Mutating a nanobody against a DUF4326 domain-containing protein

Target, a DUF4326 domain-containing protein from Actinomycetes: MTLIRPRRITRQRTRGWRKPAAAVIVDRTSRWGNPFTVAAALAASEDQARALCREQYRRWITEAVPGQPDVLGSGRRTFDRRWVRAHLHELRGRVLCCPCPAGSPCHADVLGELADLCA

Starting binder, a 121-residue nanobody: DVQLQESGGGSVQAGGSLTLSCTASGLISFLHVFGWYRQAPGKERELIATILNEPSPMYKDSVQGRFIITRDNTGDNTKSTVTLQMNRLKPEDTAVYYCNTANMVSGRETWGQGTRVTVSS

This is the structural model for those sequences.
């Protein structure tokens, strides 16, 4: 049986755009956010920077590198990978909303993949 | 705080090879990305290679296939050595080469002092 996976949409900056009521915000204003910033990535293009941030998020959330902190702080915000992993089931069937352009790398891709793996 | 020490620059004939080294010390972790930049005379500084805490390098097209960036993380989170192996060097590779690291969470950057590479015809 094929599970419904979260669909990703791009948050628009245009006047009048509204987030769909059922969408989950996964940018840095929520606990679902990516602590790795595009601005701090050493990359030749924005998409390369987004790809680096997505890869770092994947490694962090999946614990691919041992001994790393569970909680990462950036200014006034904290991101806790234990909380994310414990709540991934909440993303099943939900649309994930982030500012990344359609087709560009985004940590929302990782969240969607992991949510699809939940039973 | 992070500190970078670069080495390995020098003069070489076209077709030759050089290895640049960048030793990072201080609070280094998987949060840090490393890059090599270069600045040729009269040109803007350009990023030529990037590497994360695991082998996943990215290269500018002009050096792809000739340059190899590697990262060796000794210990948990105290030191990293980043190496740029430069092969089949051309006169247009003549530049000052800079090591740079950034903490991808905090945004804090650290730059090396630069090391000069000269490639003669």
């Amino acid at each position: 049986m094929t599970l419904i996976r979260p669909r990703r949409i791009t948050r628009q900056r245009t006047r009048g755009w509204r987030k769909p009521a059922a969408a989950v915000i996964v940018d840095r204003t929520s606990r679902w956010g990516n602590p790795f910033t595009v601005a701090a990535a050493l990359a030749a293009s924005e998409d390369q920077a987004r790809a680096l941030c997505r890869e770092q998020y994947r490694r962090w959330i999946t614990e691919a590198v041992p001994g790393q902190p569970d909680v990462l702080g950036s200014g006034r915000r904290t991101f806790d990978r234990r909380w994310v992993r414990a709540h991934l089931h909440e993303l099943r069937g939900r649309v994930l909303c982030c500012p990344c352009p359609a087709g560009s790398p985004c940590h929302a891709d990782v969240l969607g993949e992991l949510a699809d793996l939940c039973a | 705080d992070v500190q970078l020490q670069e080495s390995g620059g020098g003069s070489v004939q076209a077709g030759g090879s050089l290895t640049l080294s960048c030793t990072a010390s201080g609070l280094i972790s998987f949060l840090h990305v490393f890059g090599w930049y270069r600045q040729a005379p009269g040109k803007e500084r350009e990023l030529i290679a990037t590497i994360l805490n695991e082998p996943s390098p990215m290269y500018k097209d002009s050096v792809q296939g000739r340059f190899i960036i590697t990262r060796d993380n000794t210990g948990d989170n105290t030191k990293s050595t980043v190496t740029l192996q430069m092969n089949r060097l051309k006169p247009e590779d003549t530049a000052v080469y800079y090591c740079n690291t950034a903490n991808m969470v905090s945004g804090r950057e650290t730059w090396g002092q630069g090391t000069r590479v000269t490639v003669s015809s």

The site on the target included a helical stretch from Gln48 to Trp60, neighboring loop residues such as Phe36, Thr37 and Leu42, and a short strand from Leu72 to Ser74. All three binder CDR loops reached it. Residues are numbered sequentially along each chain, without an antibody numbering scheme. Nothing was measured experimentally: the structures and the effects on binding were all computational predictions. Each variant was built on the baseline, the best design up to that point, and compared with it.

1. Changing binder leucine 52 to tyrosine and valine 105 to leucine caused a large predicted loss. In CDR2, Leu52 had rested against target Leu52, Glu55 and Gln56, while Val105 in CDR3 had met target Phe36 and Ser74. The variant could not be placed reliably on the target. Both replacements were bulkier and may have crowded the interface, but their effects could not be separated.

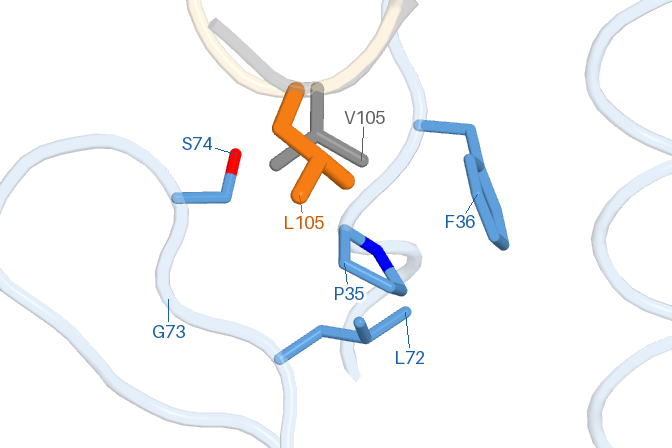
Binder valine 105 to leucine near target Phe36, Leu72 and Ser74, with the old side chain gray, the new one orange and target residues blue. Here and below, any dashes link polar atoms that lie close in one sampled model; a bond that most other predictions lack is treated as absent in the text.

2. With binder serine 56 to histidine and alanine 102 to glycine, predicted affinity fell. In CDR2, His56 packed against and hydrogen-bonded to target Arg59, which serine had only grazed. In CDR3, however, glycine gave up most of alanine's contact with target Leu42. Binder Phe30 also lost target Trp60, and binder Leu52 lost target Gln56. The lost packing may have outweighed the new bond.

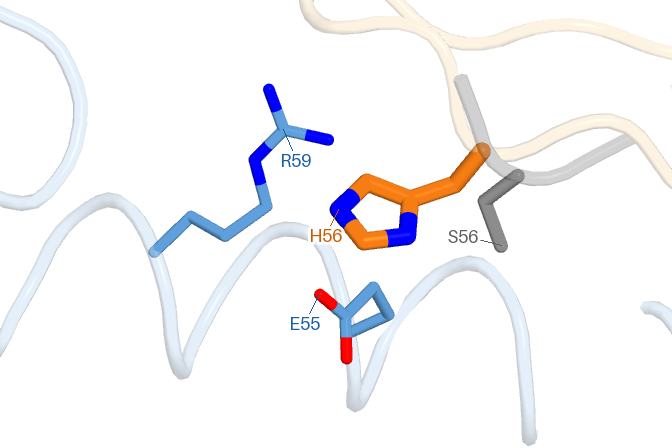
Binder serine 56 to histidine beside target Glu55 and Arg59.

3. Mutating binder methionine 104 to tyrosine was computed to be strongly unfavorable. This CDR3 methionine had nestled among target Phe36, Ala41, Leu52, Cys53 and Gln56, with its backbone hydrogen-bonded to target Thr37. Tyrosine yielded no dependable model of the complex. A pocket that suited a slender, flexible chain probably had no room for a rigid ring with a polar tip.

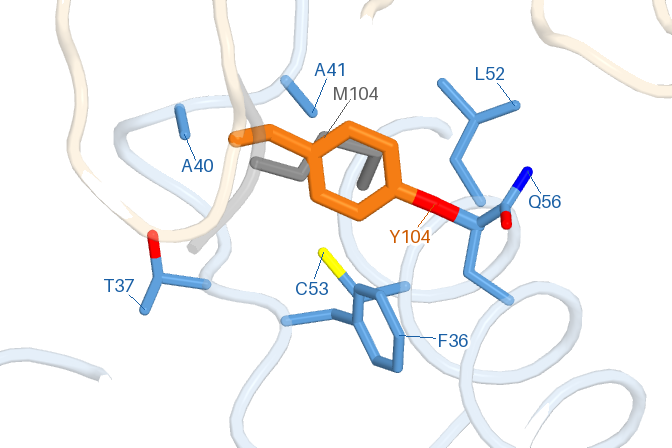
Binder methionine 104 to tyrosine among target Phe36, Thr37, Ala41, Leu52, Cys53 and Gln56.

4. The variant carrying binder methionine 58 to aspartate was predicted to bind far worse. Met58, in CDR2, had lain against target Gln48 and Leu52, and without it the binding pose was uncertain. Aspartate is short and charged, so it likely gave up that packing while being costly to pull out of water beside a leucine.

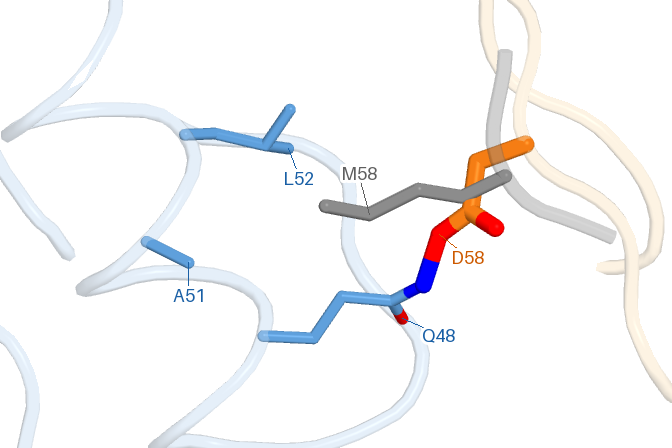
Binder methionine 58 to aspartate near target Gln48, Ala51 and Leu52.

5. Binder alanine 102 to serine gave a predicted gain. Serine kept alanine's packing against target Leu42 and added a hydrogen bond to the backbone of target Ala40. Its hydroxyl appeared small enough to reach a polar partner without disturbing the fit. Ser102 was carried into the new baseline.

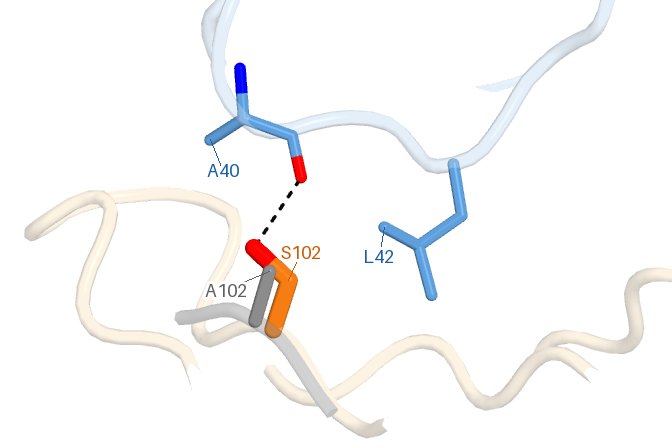
Binder alanine 102 to serine beside target Ala40 and Leu42.

6. On changing binder valine 33 to phenylalanine, predicted affinity fell sharply. The CDR1 valine had packed against target Leu42, whereas the variant had no convincing bound arrangement. Both side chains are hydrophobic, which pointed to the ring's size or shape as the difficulty.

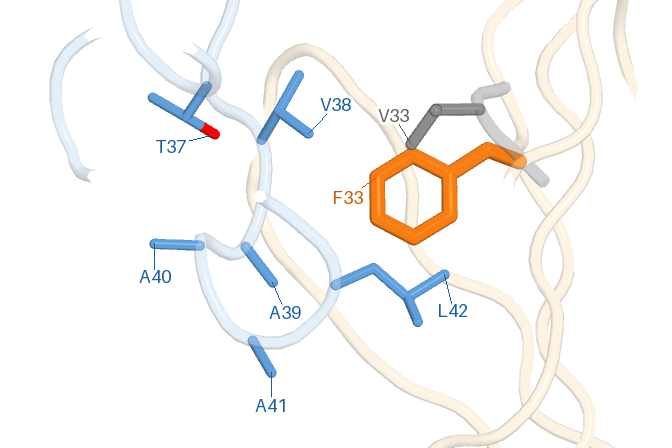
Binder valine 33 to phenylalanine beside the target segment from Thr37 to Leu42.

7. Binder threonine 50 to serine and leucine 52 to isoleucine, both in CDR2, left predicted affinity about the same. Serine preserved threonine's packing on target Leu42 and its hydrogen bond to that residue's backbone. Isoleucine held on to target Leu52 and Gln56 but lost Glu55. Elsewhere, binder Leu47 picked up target Leu42, and binder Met58 reached target Ala43. These conservative swaps seemed tolerated together, but the baseline was retained.

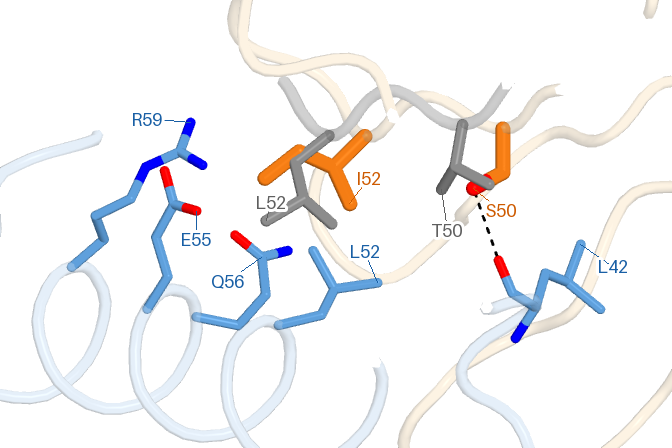
Binder threonine 50 to serine and leucine 52 to isoleucine near target Leu42, Leu52, Glu55 and Gln56.

8. Mutating binder asparagine 53 to glutamate was computed to be roughly neutral. In the baseline, this CDR2 asparagine only brushed target Arg59 and Val65, while glutamate formed a salt bridge with Arg59. Charged groups must shed water to pair, and that cost may have canceled the attraction. The mutation was not kept.

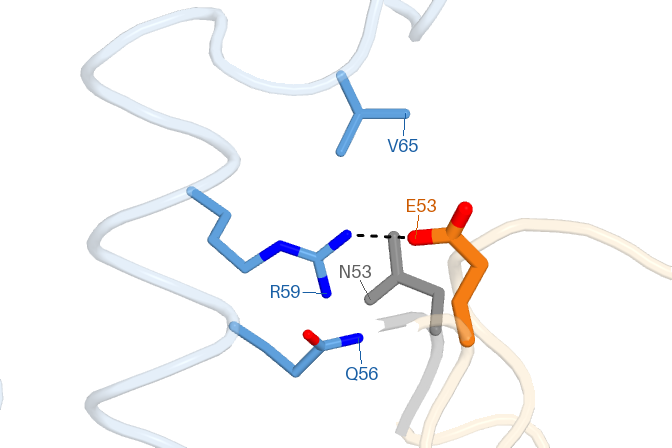
Binder asparagine 53 to glutamate near target Gln56, Arg59 and Val65.

9. The CDR3 mutations threonine 101 to phenylalanine and methionine 104 to isoleucine produced a large predicted loss. Binder Thr101 had scarcely met target Leu42, while Met104 had filled the pocket between target Phe36 and the helix. No trustworthy pose emerged. Isoleucine branches near the backbone and may have lacked methionine's reach, though the added ring at 101 could also have been responsible.

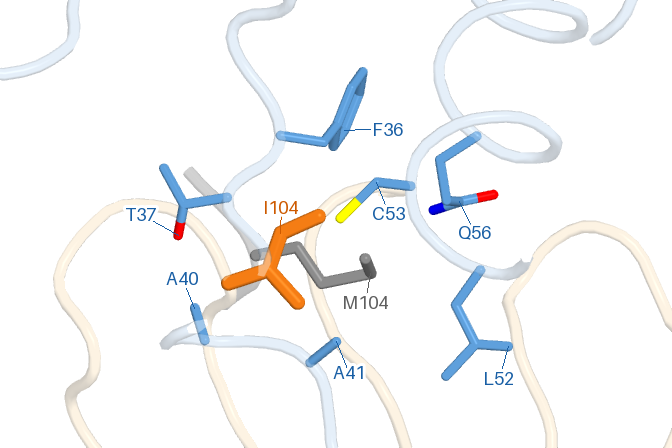
Binder methionine 104 to isoleucine, laid onto the earlier design's pose, among target Phe36, Ala41, Leu52 and Cys53.

10. With binder valine 33 to isoleucine and asparagine 53 to serine, predicted affinity rose. Isoleucine kept the contact with target Leu42 and extended to target Leu52, and binder Leu47 in the framework also gained Leu42. Ser53, like the asparagine, stayed at the fringe of target Arg59. One extra carbon at 33 plausibly filled a gap too small for phenylalanine, although neither mutation was tested alone. Both entered the baseline.

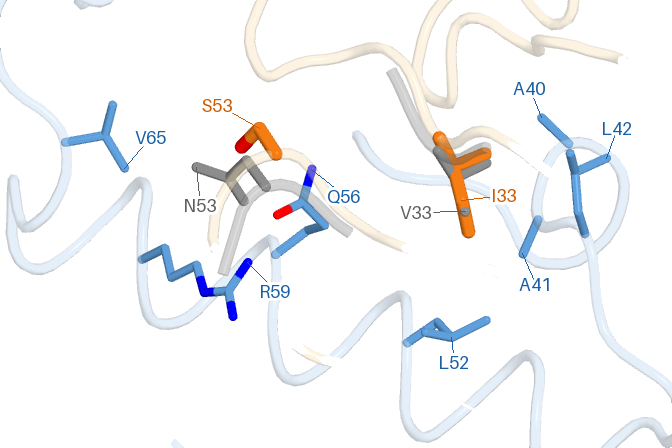
Binder valine 33 to isoleucine and asparagine 53 to serine near target Leu42, Leu52 and Arg59.

11. Binder phenylalanine 30 to leucine, paired with threonine 50 to tryptophan, was computed to be very unfavorable. Phe30 in CDR1 had packed against target Phe36, Trp60 and Gln68, and Thr50 had hydrogen-bonded to the backbone of target Leu42. The variant's position on the target was unresolved. Losing the aromatic ring at 30, forcing a large one in at 50, or both could have accounted for this.

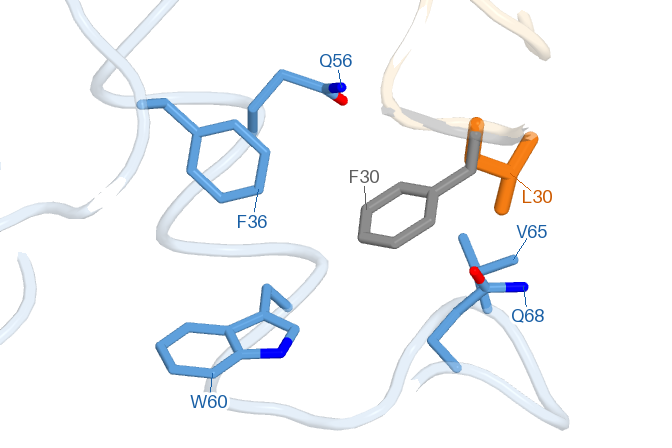
Binder phenylalanine 30 to leucine, laid onto the earlier design's pose, near target Phe36, Trp60 and Gln68.

12. Changing binder leucine 52 to serine led to a steep drop in predicted affinity. Leucine had covered target Leu52, Glu55 and Gln56, whereas serine made only glancing contact with Leu52 and Gln56. As a lone mutation, it gave good evidence that this face of the helix needed a substantial nonpolar partner.

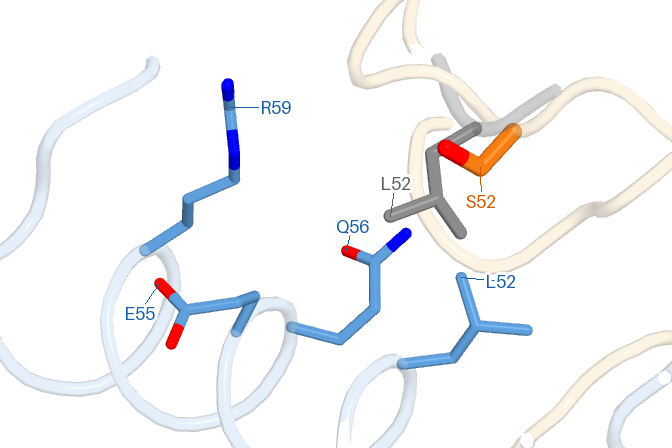
Binder leucine 52 to serine against target Leu52, Glu55 and Gln56.

13. The variant with binder serine 56 to asparagine and glutamate 109 to asparagine was predicted to bind better. Asn56 remained only marginally in touch with target Arg59. In CDR3, Glu109 had skimmed target Leu42, and Asn109 made no consistent contact. Target Leu42 gained packing from binder Asn100 but lost it from binder Leu47. These small shifts did not explain the result. Both mutations were carried forward.

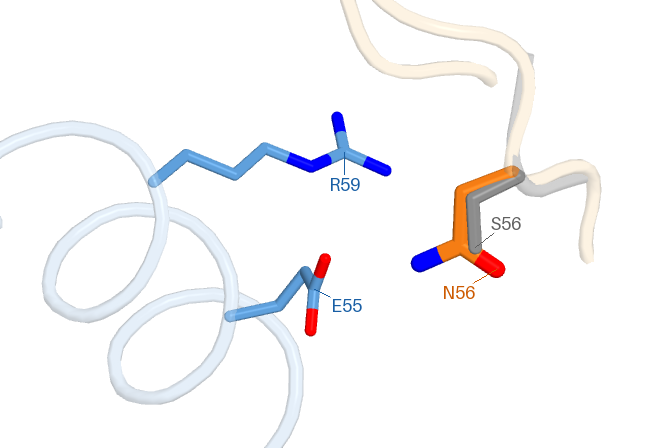
Binder serine 56 to asparagine beside target Glu55 and Arg59.

14. Binder valine 105 to glutamine brought a predicted loss. In this baseline, valine packed against target Pro35, Phe36, Leu72 and Ser74, and its backbone hydrogen-bonded to Ser74. Glutamine kept Leu72 and met Gly73, bonding to its backbone, but gave up the rest. The longer polar chain was apparently a poor exchange for compact hydrophobic packing.

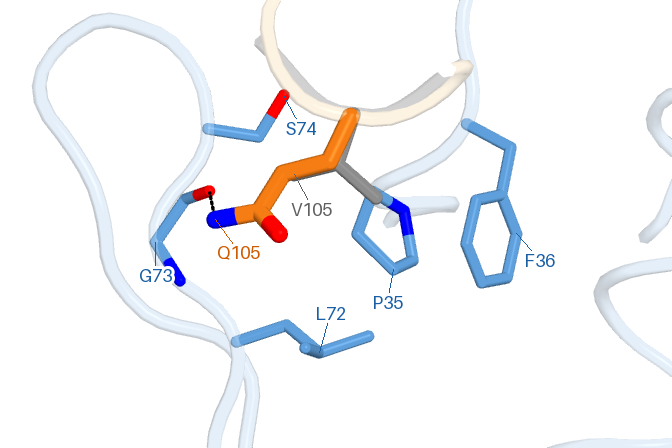
Binder valine 105 to glutamine near target Pro35, Phe36, Leu72, Gly73 and Ser74.

15. Combining binder leucine 52 to alanine with serine 102 to histidine made predicted affinity fall a long way. Leucine had covered the target helix, and serine had bonded to target Ala40 while packing on Leu42. The new complex could not be modelled with confidence. Shortening residue 52 echoed variant 12, but histidine may also have been too large for serine's place.

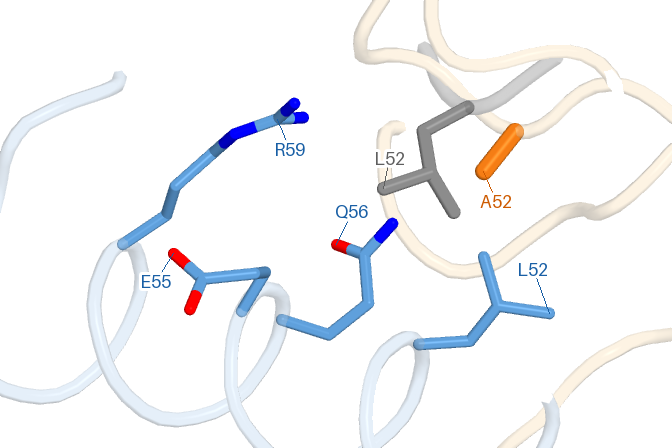
Binder leucine 52 to alanine against target Leu52, Glu55 and Gln56.

16. The CDR1 pair phenylalanine 30 to tryptophan and isoleucine 33 to valine was computed to be unfavorable. Binder Phe30 had by then contacted target Phe36, Gln56, Trp60, Val65 and Gln68. Tryptophan kept the backbone hydrogen bond to Gln56 but no longer packed on Gln56 or Val65. The return to valine forfeited target Leu52. Contacts thinned at both positions, so either could have contributed.

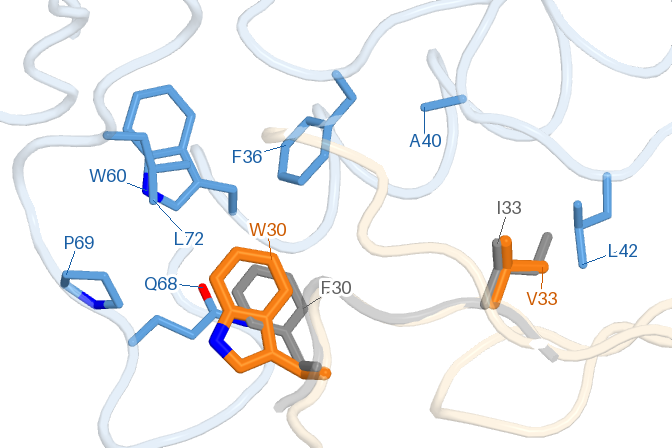
Binder phenylalanine 30 to tryptophan and isoleucine 33 to valine near target Phe36, Leu42, Trp60 and Gln68.

17. With binder phenylalanine 30 to isoleucine alone, the design was predicted to bind worse. Isoleucine retained the backbone bond to target Gln56 and packed on target Arg59, Val65 and Gln68, but no longer lay against Phe36 or Trp60. Binder Val105 also lost target Pro35. Hydrophobicity alone seemed insufficient where phenylalanine had met the target's aromatic rings.

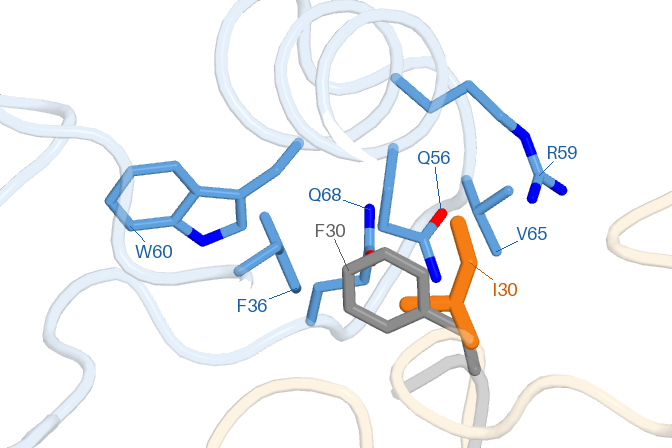
Binder phenylalanine 30 to isoleucine among target Phe36, Arg59, Trp60, Val65 and Gln68.

18. Binder phenylalanine 30 to tryptophan, this time with serine 102 to valine, gave a large predicted loss. Tryptophan kept target Phe36, Gln68 and the bond to Gln56, but traded packing on Gln56, Trp60 and Val65 for Pro69 and Leu72. Valine packed on target Ala40 and Leu42 without serine's hydrogen bond. Binder Leu47 regained target Leu42, while binder Leu31, Leu52 and Asn100 lost target Phe36, Gln56 and Leu42, respectively. A displaced ring and a missing bond may both have mattered.

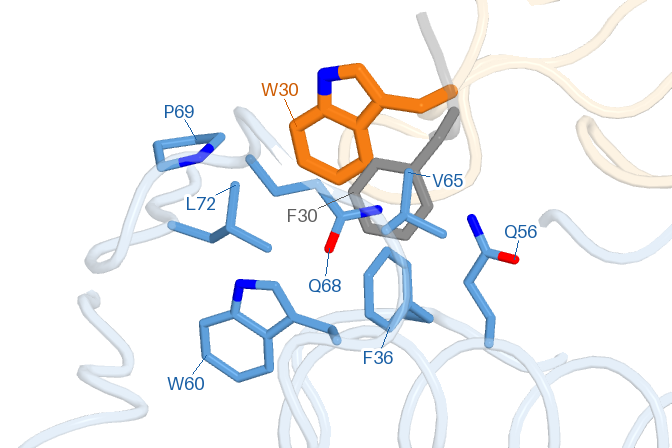
Binder phenylalanine 30 to tryptophan near target Phe36, Trp60, Gln68, Pro69 and Leu72.

The best design overall was variant 13, which was predicted to bind far better than the starting nanobody and had a confidently modelled interface. It carried valine 33 to isoleucine, asparagine 53 to serine, serine 56 to asparagine, alanine 102 to serine and glutamate 109 to asparagine.

Final binder: DVQLQESGGGSVQAGGSLTLSCTASGLISFLHIFGWYRQAPGKERELIATILSEPNPMYKDSVQGRFIITRDNTGDNTKSTVTLQMNRLKPEDTAVYYCNTSNMVSGRNTWGQGTRVTVSS

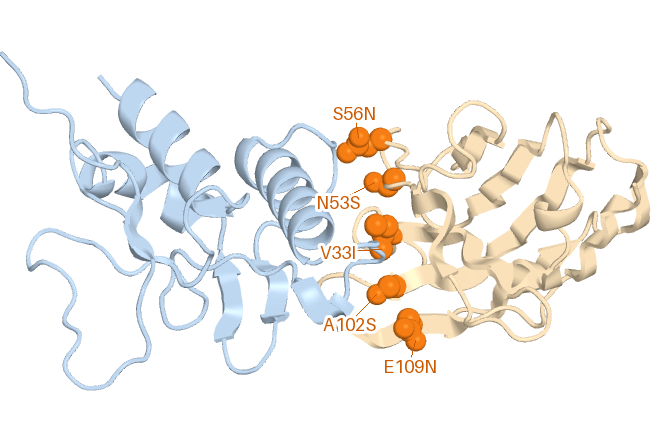
The whole final complex, with the target pale blue, the binder pale orange and the side chains that differ from the start as orange spheres.

For this target, the predictions favored closely fitted nonpolar side chains supported by backbone hydrogen bonds. At binder position 30 they favored phenylalanine, against target Phe36 and Trp60. At 104 they favored a flexible methionine in the pocket between target Phe36 and the helix, with its backbone bonded to Thr37. The helix around target Leu52 was best served by leucine at binder position 52, or possibly isoleucine, and by methionine at 58. Compact valine suited position 105, beside target Pro35 and Phe36. Near target Leu42, the preferred residues were a small serine at 102, bonded to the Ala40 backbone, and isoleucine at 33, though the latter was never assessed in isolation.

The predictions argued against aromatic rings at binder positions 33 and 104, and against trading the nonpolar residues at 52, 58 or 105 for the polar or charged ones tried. Variants that added a hydrogen bond or salt bridge to target Arg59 showed no predicted gain. The clearest case for a new polar contact was one that left the existing packing intact.